Student: The target is the molybdate transport system regulatory protein from Alphaproteobacteria, possibly just one domain: MIGPGKAELLERIDRCGSIAAAGREMRMSYKRAWQLIGTLNSMFRDPVVDSTRGGPGGGGAALTETGKKVLELYRAFEADAAQAGAARLDTMRAMLVDIPEGK

The starting antibody Fv, numbered sequentially along each chain, is: VH: EVQLVESGGGVVQPGGSLRLSCVASGFTLSRYGINWVRQAPGKGLEWVAFVSHVRGKKYYAESVRGRFTISRDDSKNTVFLQMDSLRPEDTAIYYCAKLESIISGRYSEDTTPHWGQGTLVTVSS VL: QSALTQPASVSGSPGQSITISCTGTTSDLDDDSFVSWYQQHPGKAPKAIIFDDDKRASGISNRFSGSKFGNTASLTISGLQAEDEADYYCAALGSSDTYLFGGGTKVTVL

In silico complex, binder last:
């Protein structure tokens, strides 16, 4: 199942063009980011990320057409879930201890 | 069977130029980066250049920056190394190599890095 | 100069085990690195033995094993045989996105 962490990694790869840069933005090790992309590419009938890691600079990375579609669908799902759950989330927020805004 | 075949080596005078070719077969070049690695006589392996499958991503060793240009033509499954302003210290066997591991098990039956057999470049005085 | 340090030579008798070390700085070789090992017989192209730290390349005997701890990777050859006499190079893609070769180790079978 794709989740928010994997979706965020896809977004950052799309923007950065680099697994190493995307991993740094997420405070994720390069090896961990590489392993997650391998998992993502095995989840779907077609790969979602095209990348290499031979040679200096770690190669490059880009979303495939499948990867762009997967990210689009996941963000749409998140939006739908947030709308459907808004009242329940508001109830839970009212139950939280008071903490400074922005956390 | 994965294969990488280099060609274009030869003898050239200092200041001359050569263009090396690396023809790939048995895999889809457009999904992989390719390195050039050289080995001077009796010496170890020295990385020279890398071209990724992502457009515009090219990397060079400092010793060749500004003199060598790597490029790829995925429609011909071929990578090139244009070598200009050659020096005697550029004398070496030049290998092209697929050195990366596959990210996903879905891309290739063989995730082993592969090397070509090399092509000799001699820059003689 | 190589960023990865290997001993210049290692020797052993047939049937013994030997280990070749490959050490780098934290930025060149650490837990985050992917380490490969290449074998090169005289006059031949390099051949992959180990990749991704500890995975054997296709067709490579289980006498070859790789490991990595901290800033050091190791290649172990057990049951040493005459055909193992060759040069061995480590290589790493570190956290700095730099691909590096070691200086090479000549293995001699006594």
């Amino acid at each position: 199942m794709i989740g928010p962490g994997k979706a965020e990694l896809l977004e950052r790869i799309d923007r950065c063009g680099s697994i190493a840069a995307a991993g740094r933005e997420m405070r994720m090790s390069y090896k961990r980011a590489w392993q997650l992309i391998g998992t993502l590419n095995s989840m779907f009938r077609d790969p979602v990320v095209d990348s290499t890691r031979g040679g200096p600079g770690g190669g490059g990375a880009a979303l495939t057409e499948t990867g762009k579609k997967v990210l689009e669908l996941y963000r749409a799902f998140e939006a739908d879930a947030a709308q459907a759950g808004a009242a329940r989330l508001d109830t839970m927020r009212a139950m939280l201890v008071d903490i400074p805004e922005g956390k | 069977e994965v294969q990488l075949v280099e060609s274009g080596g030869g003898v050239v005078q200092p200041g001359g130029s050569l263009r090396l070719s690396c023809v790939a077969s048995g895999f889809t070049l457009s999904r992989y980066g390719i390195n050039w690695v050289r080995q001077a006589p009796g010496k170890g392996l020295e990385w020279v250049a890398f071209v990724s499958h992502v457009r515009g991503k090219k990397y060079y060793a400092e010793s060749v920056r500004g003199r060598f240009t790597i490029s790829r033509d995925d429609s011909k499954n071929t990578v090139f190394l244009q070598m200009d302003s050659l020096r005697p210290e550029d004398t070496a066997i030049y290998y092209c190599a697929k050195l990366e591991s596959i990210i996903s098990g879905r891309y290739s039956e063989d995730t082993t890095p592969h090397w070509g057999q090399g092509t000799l470049v001699t820059v003689s005085s | 100069q190589s960023a990865l340090t290997q001993p210049a030579s290692v020797s052993g008798s047939p049937g013994q085990s030997i280990t070749i070390s490959c050490t780098g700085t934290t930025s060149d070789l650490d837990d985050d690195s992917f380490v490969s090992w290449y074998q090169q017989h005289p006059g031949k192209a390099p051949k992959a033995i180990i990749f991704d730290d500890d995975k054997r390349a296709s067709g490579i005997s289980n006498r070859f094993s790789g490991s990595k701890f901290g800033n050091t990777a190791s290649l172990t050859i057990s049951g040493l045989q005459a055909e193992d006499e060759a040069d061995y190079y480590c290589a790493a893609l570190g956290s700095s996105d730099t691909y590096l070769f070691g200086g090479g180790t000549k293995v001699t079978v006594l």

Tutor: Every structure and binding effect here is computed, not measured.

Student: VH Val54 touches target Gly60 and Ala61, VL Phe34 target Tyr30, Lys31, Trp34 and Arg53, and VL Tyr99 target Gly55 and Pro56. Does VH V54A with VL F34Y/Y99F tend to improve or spoil predicted binding?

Tutor: It tends to spoil it. The mutant cannot be placed reliably, so the cause is unclear.

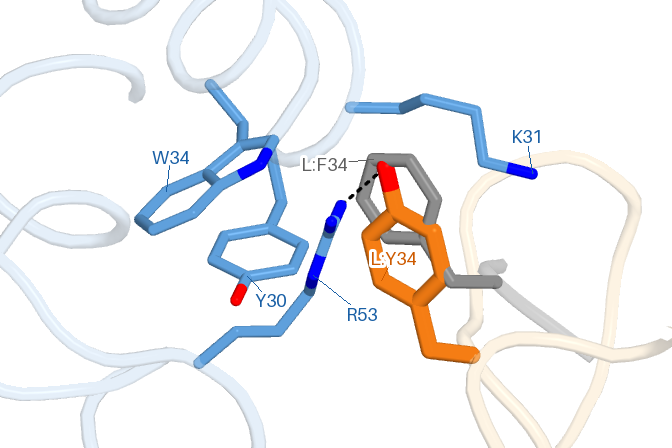
VL F34Y beside target Tyr30, Lys31, Trp34 and Arg53, with old side chains gray, new ones orange and target residues blue. Dashes in these pictures mark polar contacts in a single prediction; the text goes by what most predictions agree on, which may be fewer bonds.

Student: VH G33R/V54R with VL F34Q changes two of those positions, plus a glycine grazing target Thr52. Is modelled binding preserved, improved or reduced?

Tutor: Reduced, again without a trustworthy pose. Arginines may be too bulky here, but no swap is isolated.

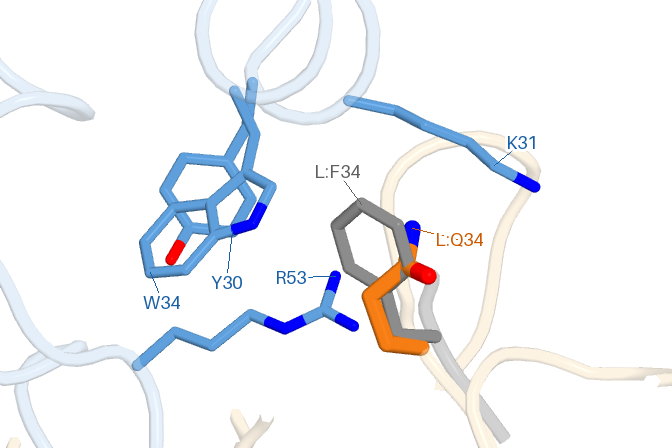
VL F34Q overlaid near target Tyr30, Lys31, Trp34 and Arg53.

Student: Assume VH E100G with VL D52N/T98Y. VH Glu100 rests against target Arg53, VL Asp52 salt-bridges it, and VL Thr98 brushes target Gly57. Is binding predicted to drop?

Tutor: Yes, and the pose is uncertain. Removing both acids beside that arginine plausibly costs electrostatic attraction.

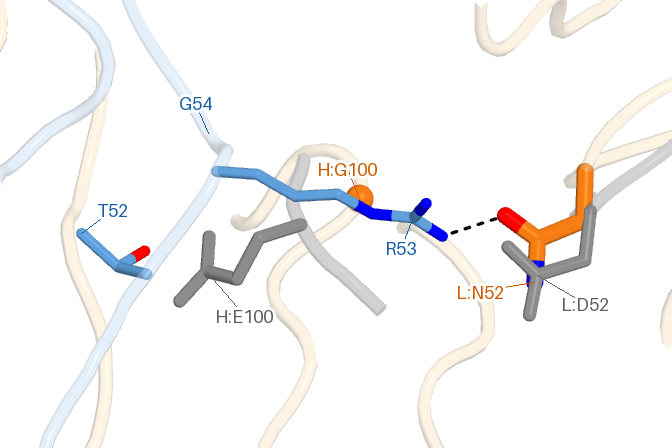
VH E100G and VL D52N around target Arg53.

Student: VH Tyr59 touches target Pro56 and Gly57, VH Arg106 grazes target Asp46, and VL Asp97 bonds backbone to backbone with target Gly57 and Gly58. Does VH Y59F/R106K with VL D97N gain or lose affinity?

Tutor: It loses predicted affinity. The swaps are conservative, and no dependable pose explains why.

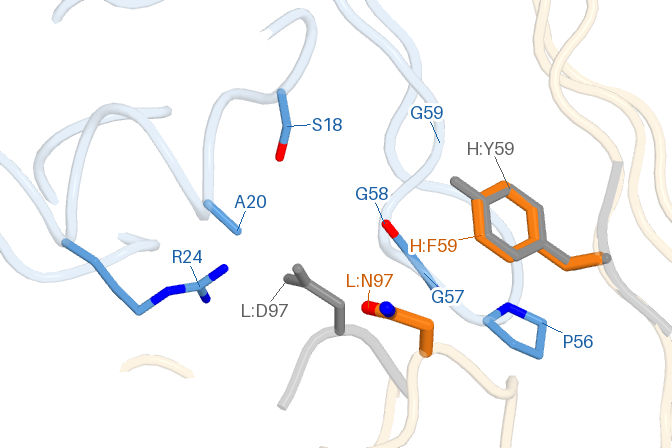
VL D97N and VH Y59F overlaid near target Arg24, Pro56 and Gly57.

Student: What's the outcome of VH L99V with VL F34P/L93F? VH Leu99 skims target Gly54, while VL Leu93 shares target Tyr30 and Arg53 with VL Phe34.

Tutor: A predicted improvement, making this the current lead. The pose shifts: VH Val99 meets target Thr52 and Arg53, VL Pro34 keeps only target Tyr30, and VL Phe93 reaches target Ala20, Tyr30, Gly57 and Gly58. Relocating the ring may let the target's glycine-rich loop settle, with VH Asn35 now bonding to target Gly54's backbone.

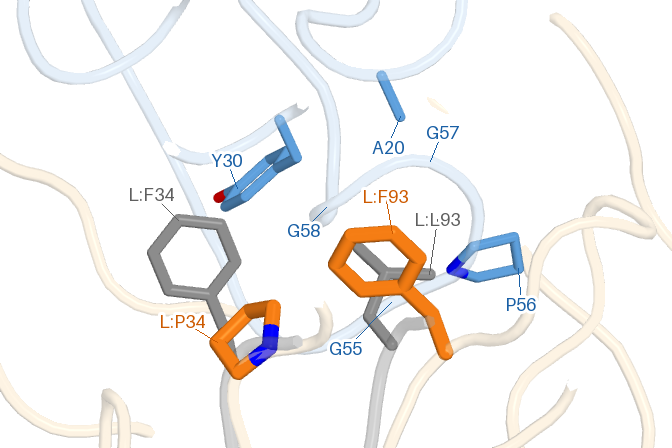
VL L93F/F34P overlaid near target Ala20, Tyr30 and Gly57.

Student: VH Arg31 salt-bridges target Asp50, and VH Phe50 lies against target Pro56 and Gly59. Does VH R31G/F50Y help or hurt?

Tutor: It is predicted to hurt badly, leaving no credible pose. Glycine cannot make the salt bridge, and the added hydroxyl might crowd the loop.

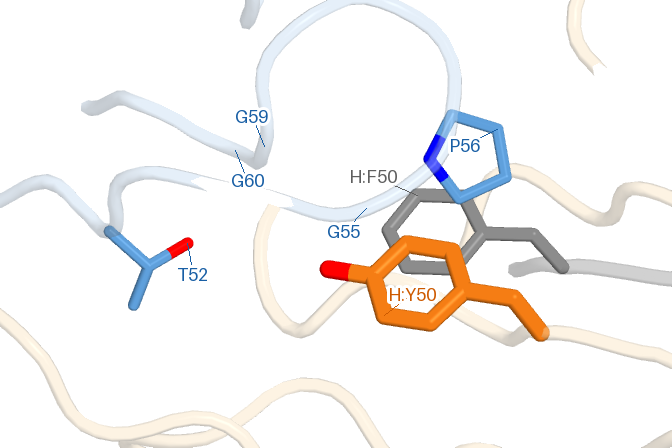
VH F50Y beside target Pro56 and Gly59.

Student: VH F50T with VL D32S replaces that ring and an aspartate bonded to the backbone of target Tyr30 and Lys31. Is binding preserved?

Tutor: No, it is greatly reduced in the prediction, with placement unresolved. Both mutants altering VH Phe50 suffer, suggesting a close fit, though each carries another swap.

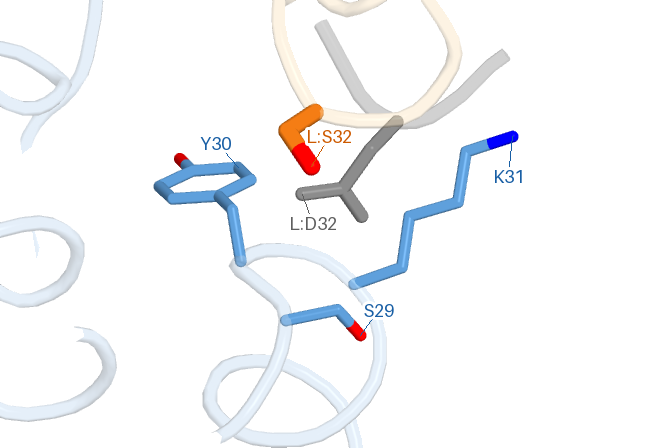
VL D32S overlaid near target Ser29, Tyr30 and Lys31.

Student: Assume VH S52T/K57M/E100S. VH Ser52 grazes target Gly17 and Gly60, VH Lys57 has no steady partner, and VH Glu100 now holds target Arg53 by salt bridge and backbone bond. Does predicted binding drop?

Tutor: Yes. No pose is convincing, but serine may cover that arginine too poorly.

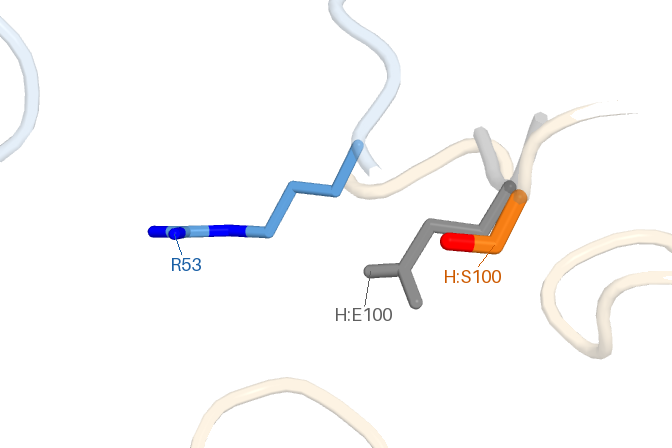
VH E100S beside target Arg53.

Student: VH E100Y/I102Y/S104A also changes that glutamate. VH Ile102 touches target Trp34 and Arg53 and pairs with target Ser51's backbone; VH Ser104 skims target Asn41. Is affinity gained or lost?

Tutor: Gained, by prediction, so this becomes the current lead. VH Tyr100 gives up the salt bridge but keeps the packing and backbone bond, and VH Tyr102 adds bonding to target Ser51. VH Ala104 nestles against target Trp34 and Ile37, its backbone bonding to target Asn41. Together, these closer contacts apparently outweigh the lost charge.

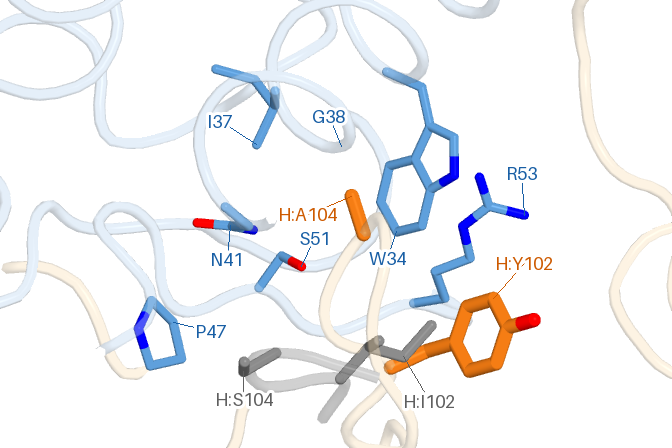
VH I102Y/S104A near target Trp34, Ile37, Asn41 and Ser51.

Student: What comes of VH Y102R/G105K with VL S95A? Besides that tyrosine, it replaces a glycine brushing target Gly38 and Ser42, and a serine whose backbone bonds to target Arg24.

Tutor: A predicted reduction. VH Arg102 keeps target Trp34 and Ser51 but leaves target Arg53, perhaps repelled. VH Lys105 and VL Ala95 find no lasting partner, and VH Ala104 loses its hold.

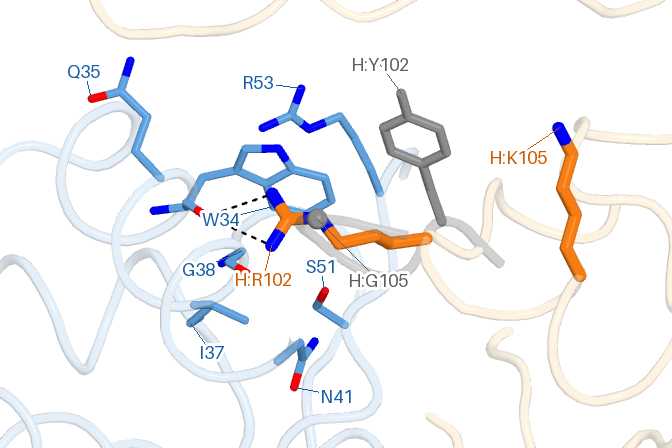
VH Y102R/G105K near target Trp34, Gly38 and Arg53.

Student: VH Val99 touches target Thr52, Arg53 and Gly54, and VH Tyr100 holds target Arg53. Does reverting both, VH V99L/Y100E, improve or spoil binding?

Tutor: It spoils predicted binding severely, and no reliable pose remains. At least one of these residues evidently matters in this setting.

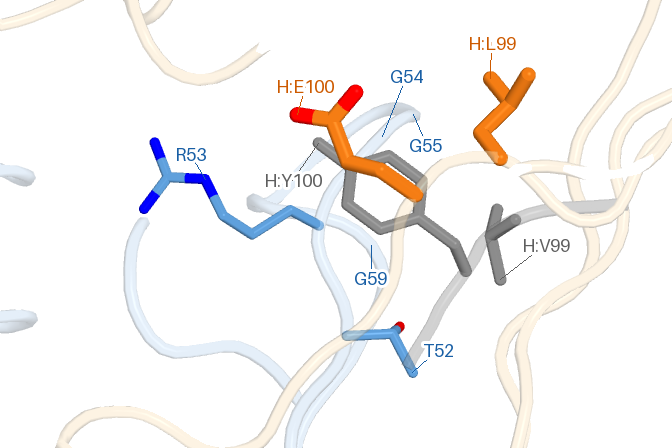
VH V99L/Y100E beside target Thr52, Arg53 and Gly54.

Student: VH Tyr102 spans target Trp34, Ser51 and Arg53, while VL Asp32 bonds to target Ser29 and touches target Lys31. Is binding preserved, improved or reduced after VH Y102L with VL D32H?

Tutor: Roughly preserved in the model; the current lead stays. VH Leu102 drops target Arg53 but keeps target Trp34 and the Ser51 bonds, so a ring seems optional. VL His32 makes only glancing contact.

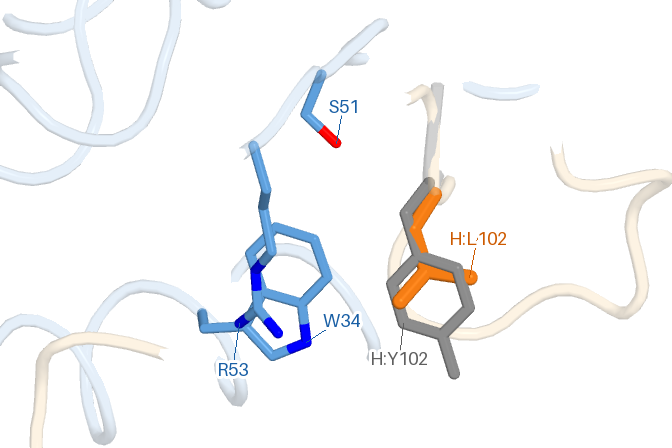
VH Y102L near target Trp34, Ser51 and Arg53.

Student: Assume VH Y107S with VL S33L, where neither old residue steadily touches the target. Is binding predicted to drop?

Tutor: No, it's predicted to rise, and this becomes the current lead. VL Leu33 reaches target Tyr30, plausibly burying more of its ring. VH Ser107 stays clear, though it could contribute indirectly.

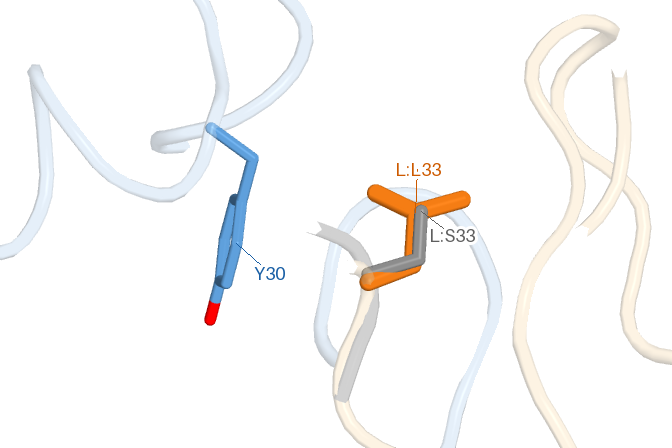
VL S33L beside target Tyr30.

Student: VH Tyr59 touches target Pro56, and VL Tyr99 lines target Gly54, Gly55 and Pro56. Does VH Y59W with VL Y99F gain or lose affinity?

Tutor: It loses a great deal of predicted affinity. VH Trp59 keeps target Pro56, while VL Phe99 lets go of target Gly55. That small contact change hardly explains so large a fall.

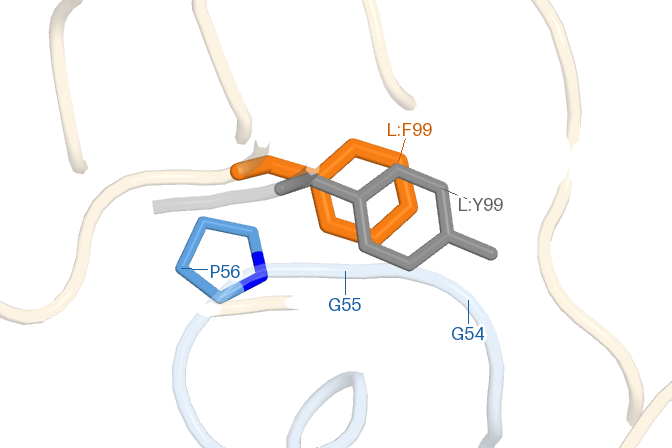
VL Y99F beside target Gly54, Gly55 and Pro56.

Student: And the outcome of VL D32F/Y99F, pairing that swap with replacing an aspartate that rests on target Lys31?

Tutor: A large predicted reduction. VL Phe32 spreads over target Tyr30, Lys31, Trp34 and Arg53, but VL Pro34 loses target Tyr30 and VL Phe99 only skims the loop. Every mutant with VL Y99F fares worse, hinting that the hydroxyl matters, though it never changes alone.

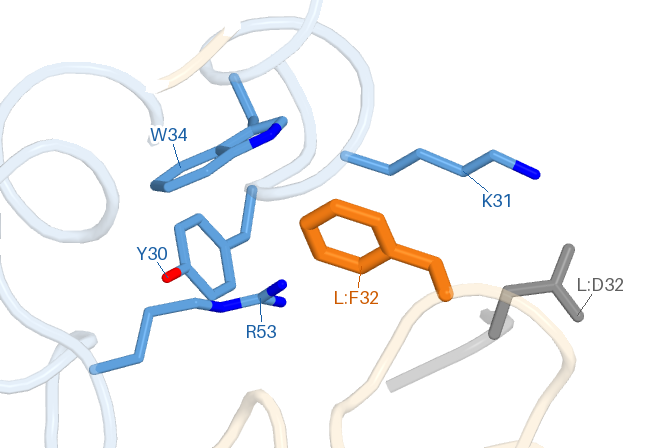
VL D32F overlaid near target Tyr30, Lys31, Trp34 and Arg53.

Student: VH Tyr100 bonds to target Arg53, VH Ala104 touches target Trp34, Ile37 and Asn41, and VL Pro34 meets target Tyr30 and Arg53. Does VH Y100P/A104S with VL P34F help or hurt?

Tutor: It hurts predicted binding greatly. VH Pro100, lacking an amide hydrogen, loses the backbone bond, and VH Ser104 leaves target Ile37. VL Phe34 regains its original contacts, apparently without compensating.

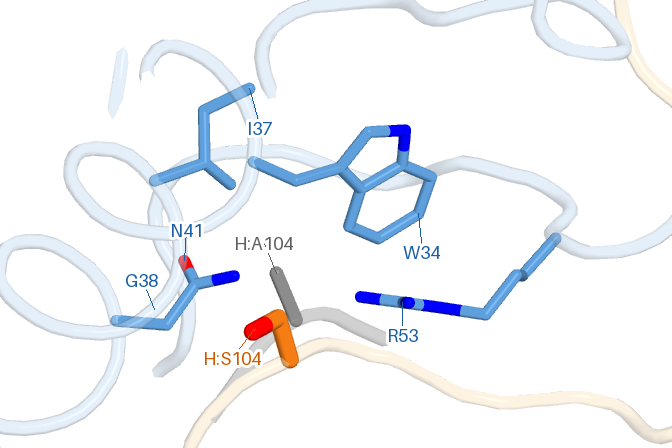
VH A104S near target Trp34, Ile37 and Asn41.

Student: VH Y100L/A104Y/R106Y revisits two of those positions. VH Arg106 now bonds to the backbone of target Asn41, Phe44 and Arg45 and touches target Asp46 and Pro47. Is binding preserved?

Tutor: No, modelled binding is reduced. VH Leu100 keeps its backbone bond without the packing, and VH Tyr104 trades target Ile37 for Gly38. VH Tyr106 retains only target Asn41 and Pro47, probably because it cannot match arginine's spread of hydrogen-bond donors.

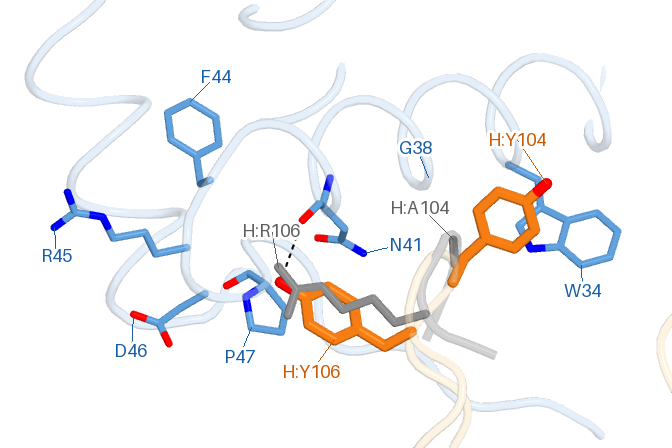
VH R106Y/A104Y near target Trp34, Asn41 and Pro47.

Student: Assume VH R31Y/V54K/R106G, replacing that arginine, the one bridging target Asp50, and the valine against target Gly17, Gly60, Ala61 and Ala62. Does predicted binding drop?

Tutor: Yes, sharply. VH Lys54 takes over target Asp50 but keeps only Ala62 of the valine's partners. VH Tyr31 grazes target Thr52, and VH Gly106 detaches. A relocated salt bridge apparently cannot repay those losses.

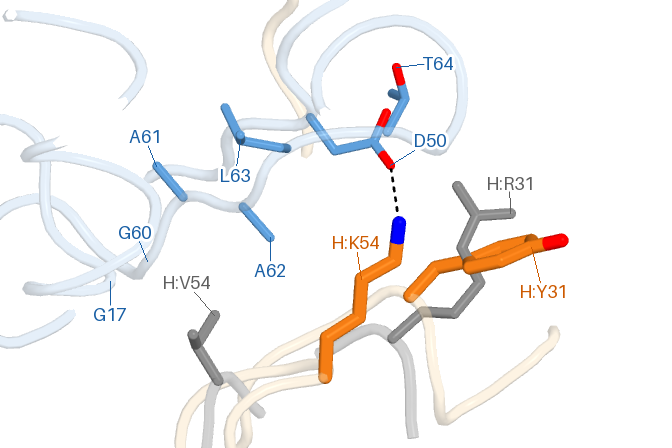
VH V54K/R31Y near target Asp50, Gly60 and Ala62.

Student: Which design is best overall?

Tutor: The one carrying VH L99V/E100Y/I102Y/S104A/Y107S and VL S33L/F34P/L93F: VH: EVQLVESGGGVVQPGGSLRLSCVASGFTLSRYGINWVRQAPGKGLEWVAFVSHVRGKKYYAESVRGRFTISRDDSKNTVFLQMDSLRPEDTAIYYCAKVYSYIAGRSSEDTTPHWGQGTLVTVSS VL: QSALTQPASVSGSPGQSITISCTGTTSDLDDDLPVSWYQQHPGKAPKAIIFDDDKRASGISNRFSGSKFGNTASLTISGLQAEDEADYYCAAFGSSDTYLFGGGTKVTVL

It is predicted to bind far better than the start, with moderate confidence in its interface.

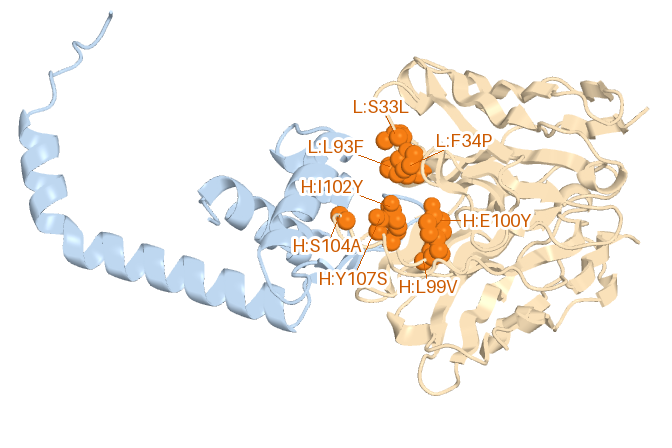
The final complex, with the target pale blue, the binder pale orange and changed side chains as orange spheres.

Student: What does this target want from a binder?

Tutor: The predictions favor rings around the target's glycine-rich loop: VH Phe50 and Tyr59, and VL Phe93 and Tyr99. They favor compact nonpolar residues at VH 54, 99 and 104, and VL Leu33 and Pro34 against target Tyr30. Target Arg53 suits a backbone bond and packing from VH Tyr100, plus a salt bridge from VL Asp52. VH 102 takes tyrosine or leucine against target Trp34, while VH Arg31 serves target Asp50 and VH Arg106 the backbone near target Asn41.

They disfavor proline or tiny residues at VH 100, added positive charge around VH 102, losing those arginines, and removing VL Tyr99's hydroxyl. Since the swaps come in groups, each single-position preference remains an inference.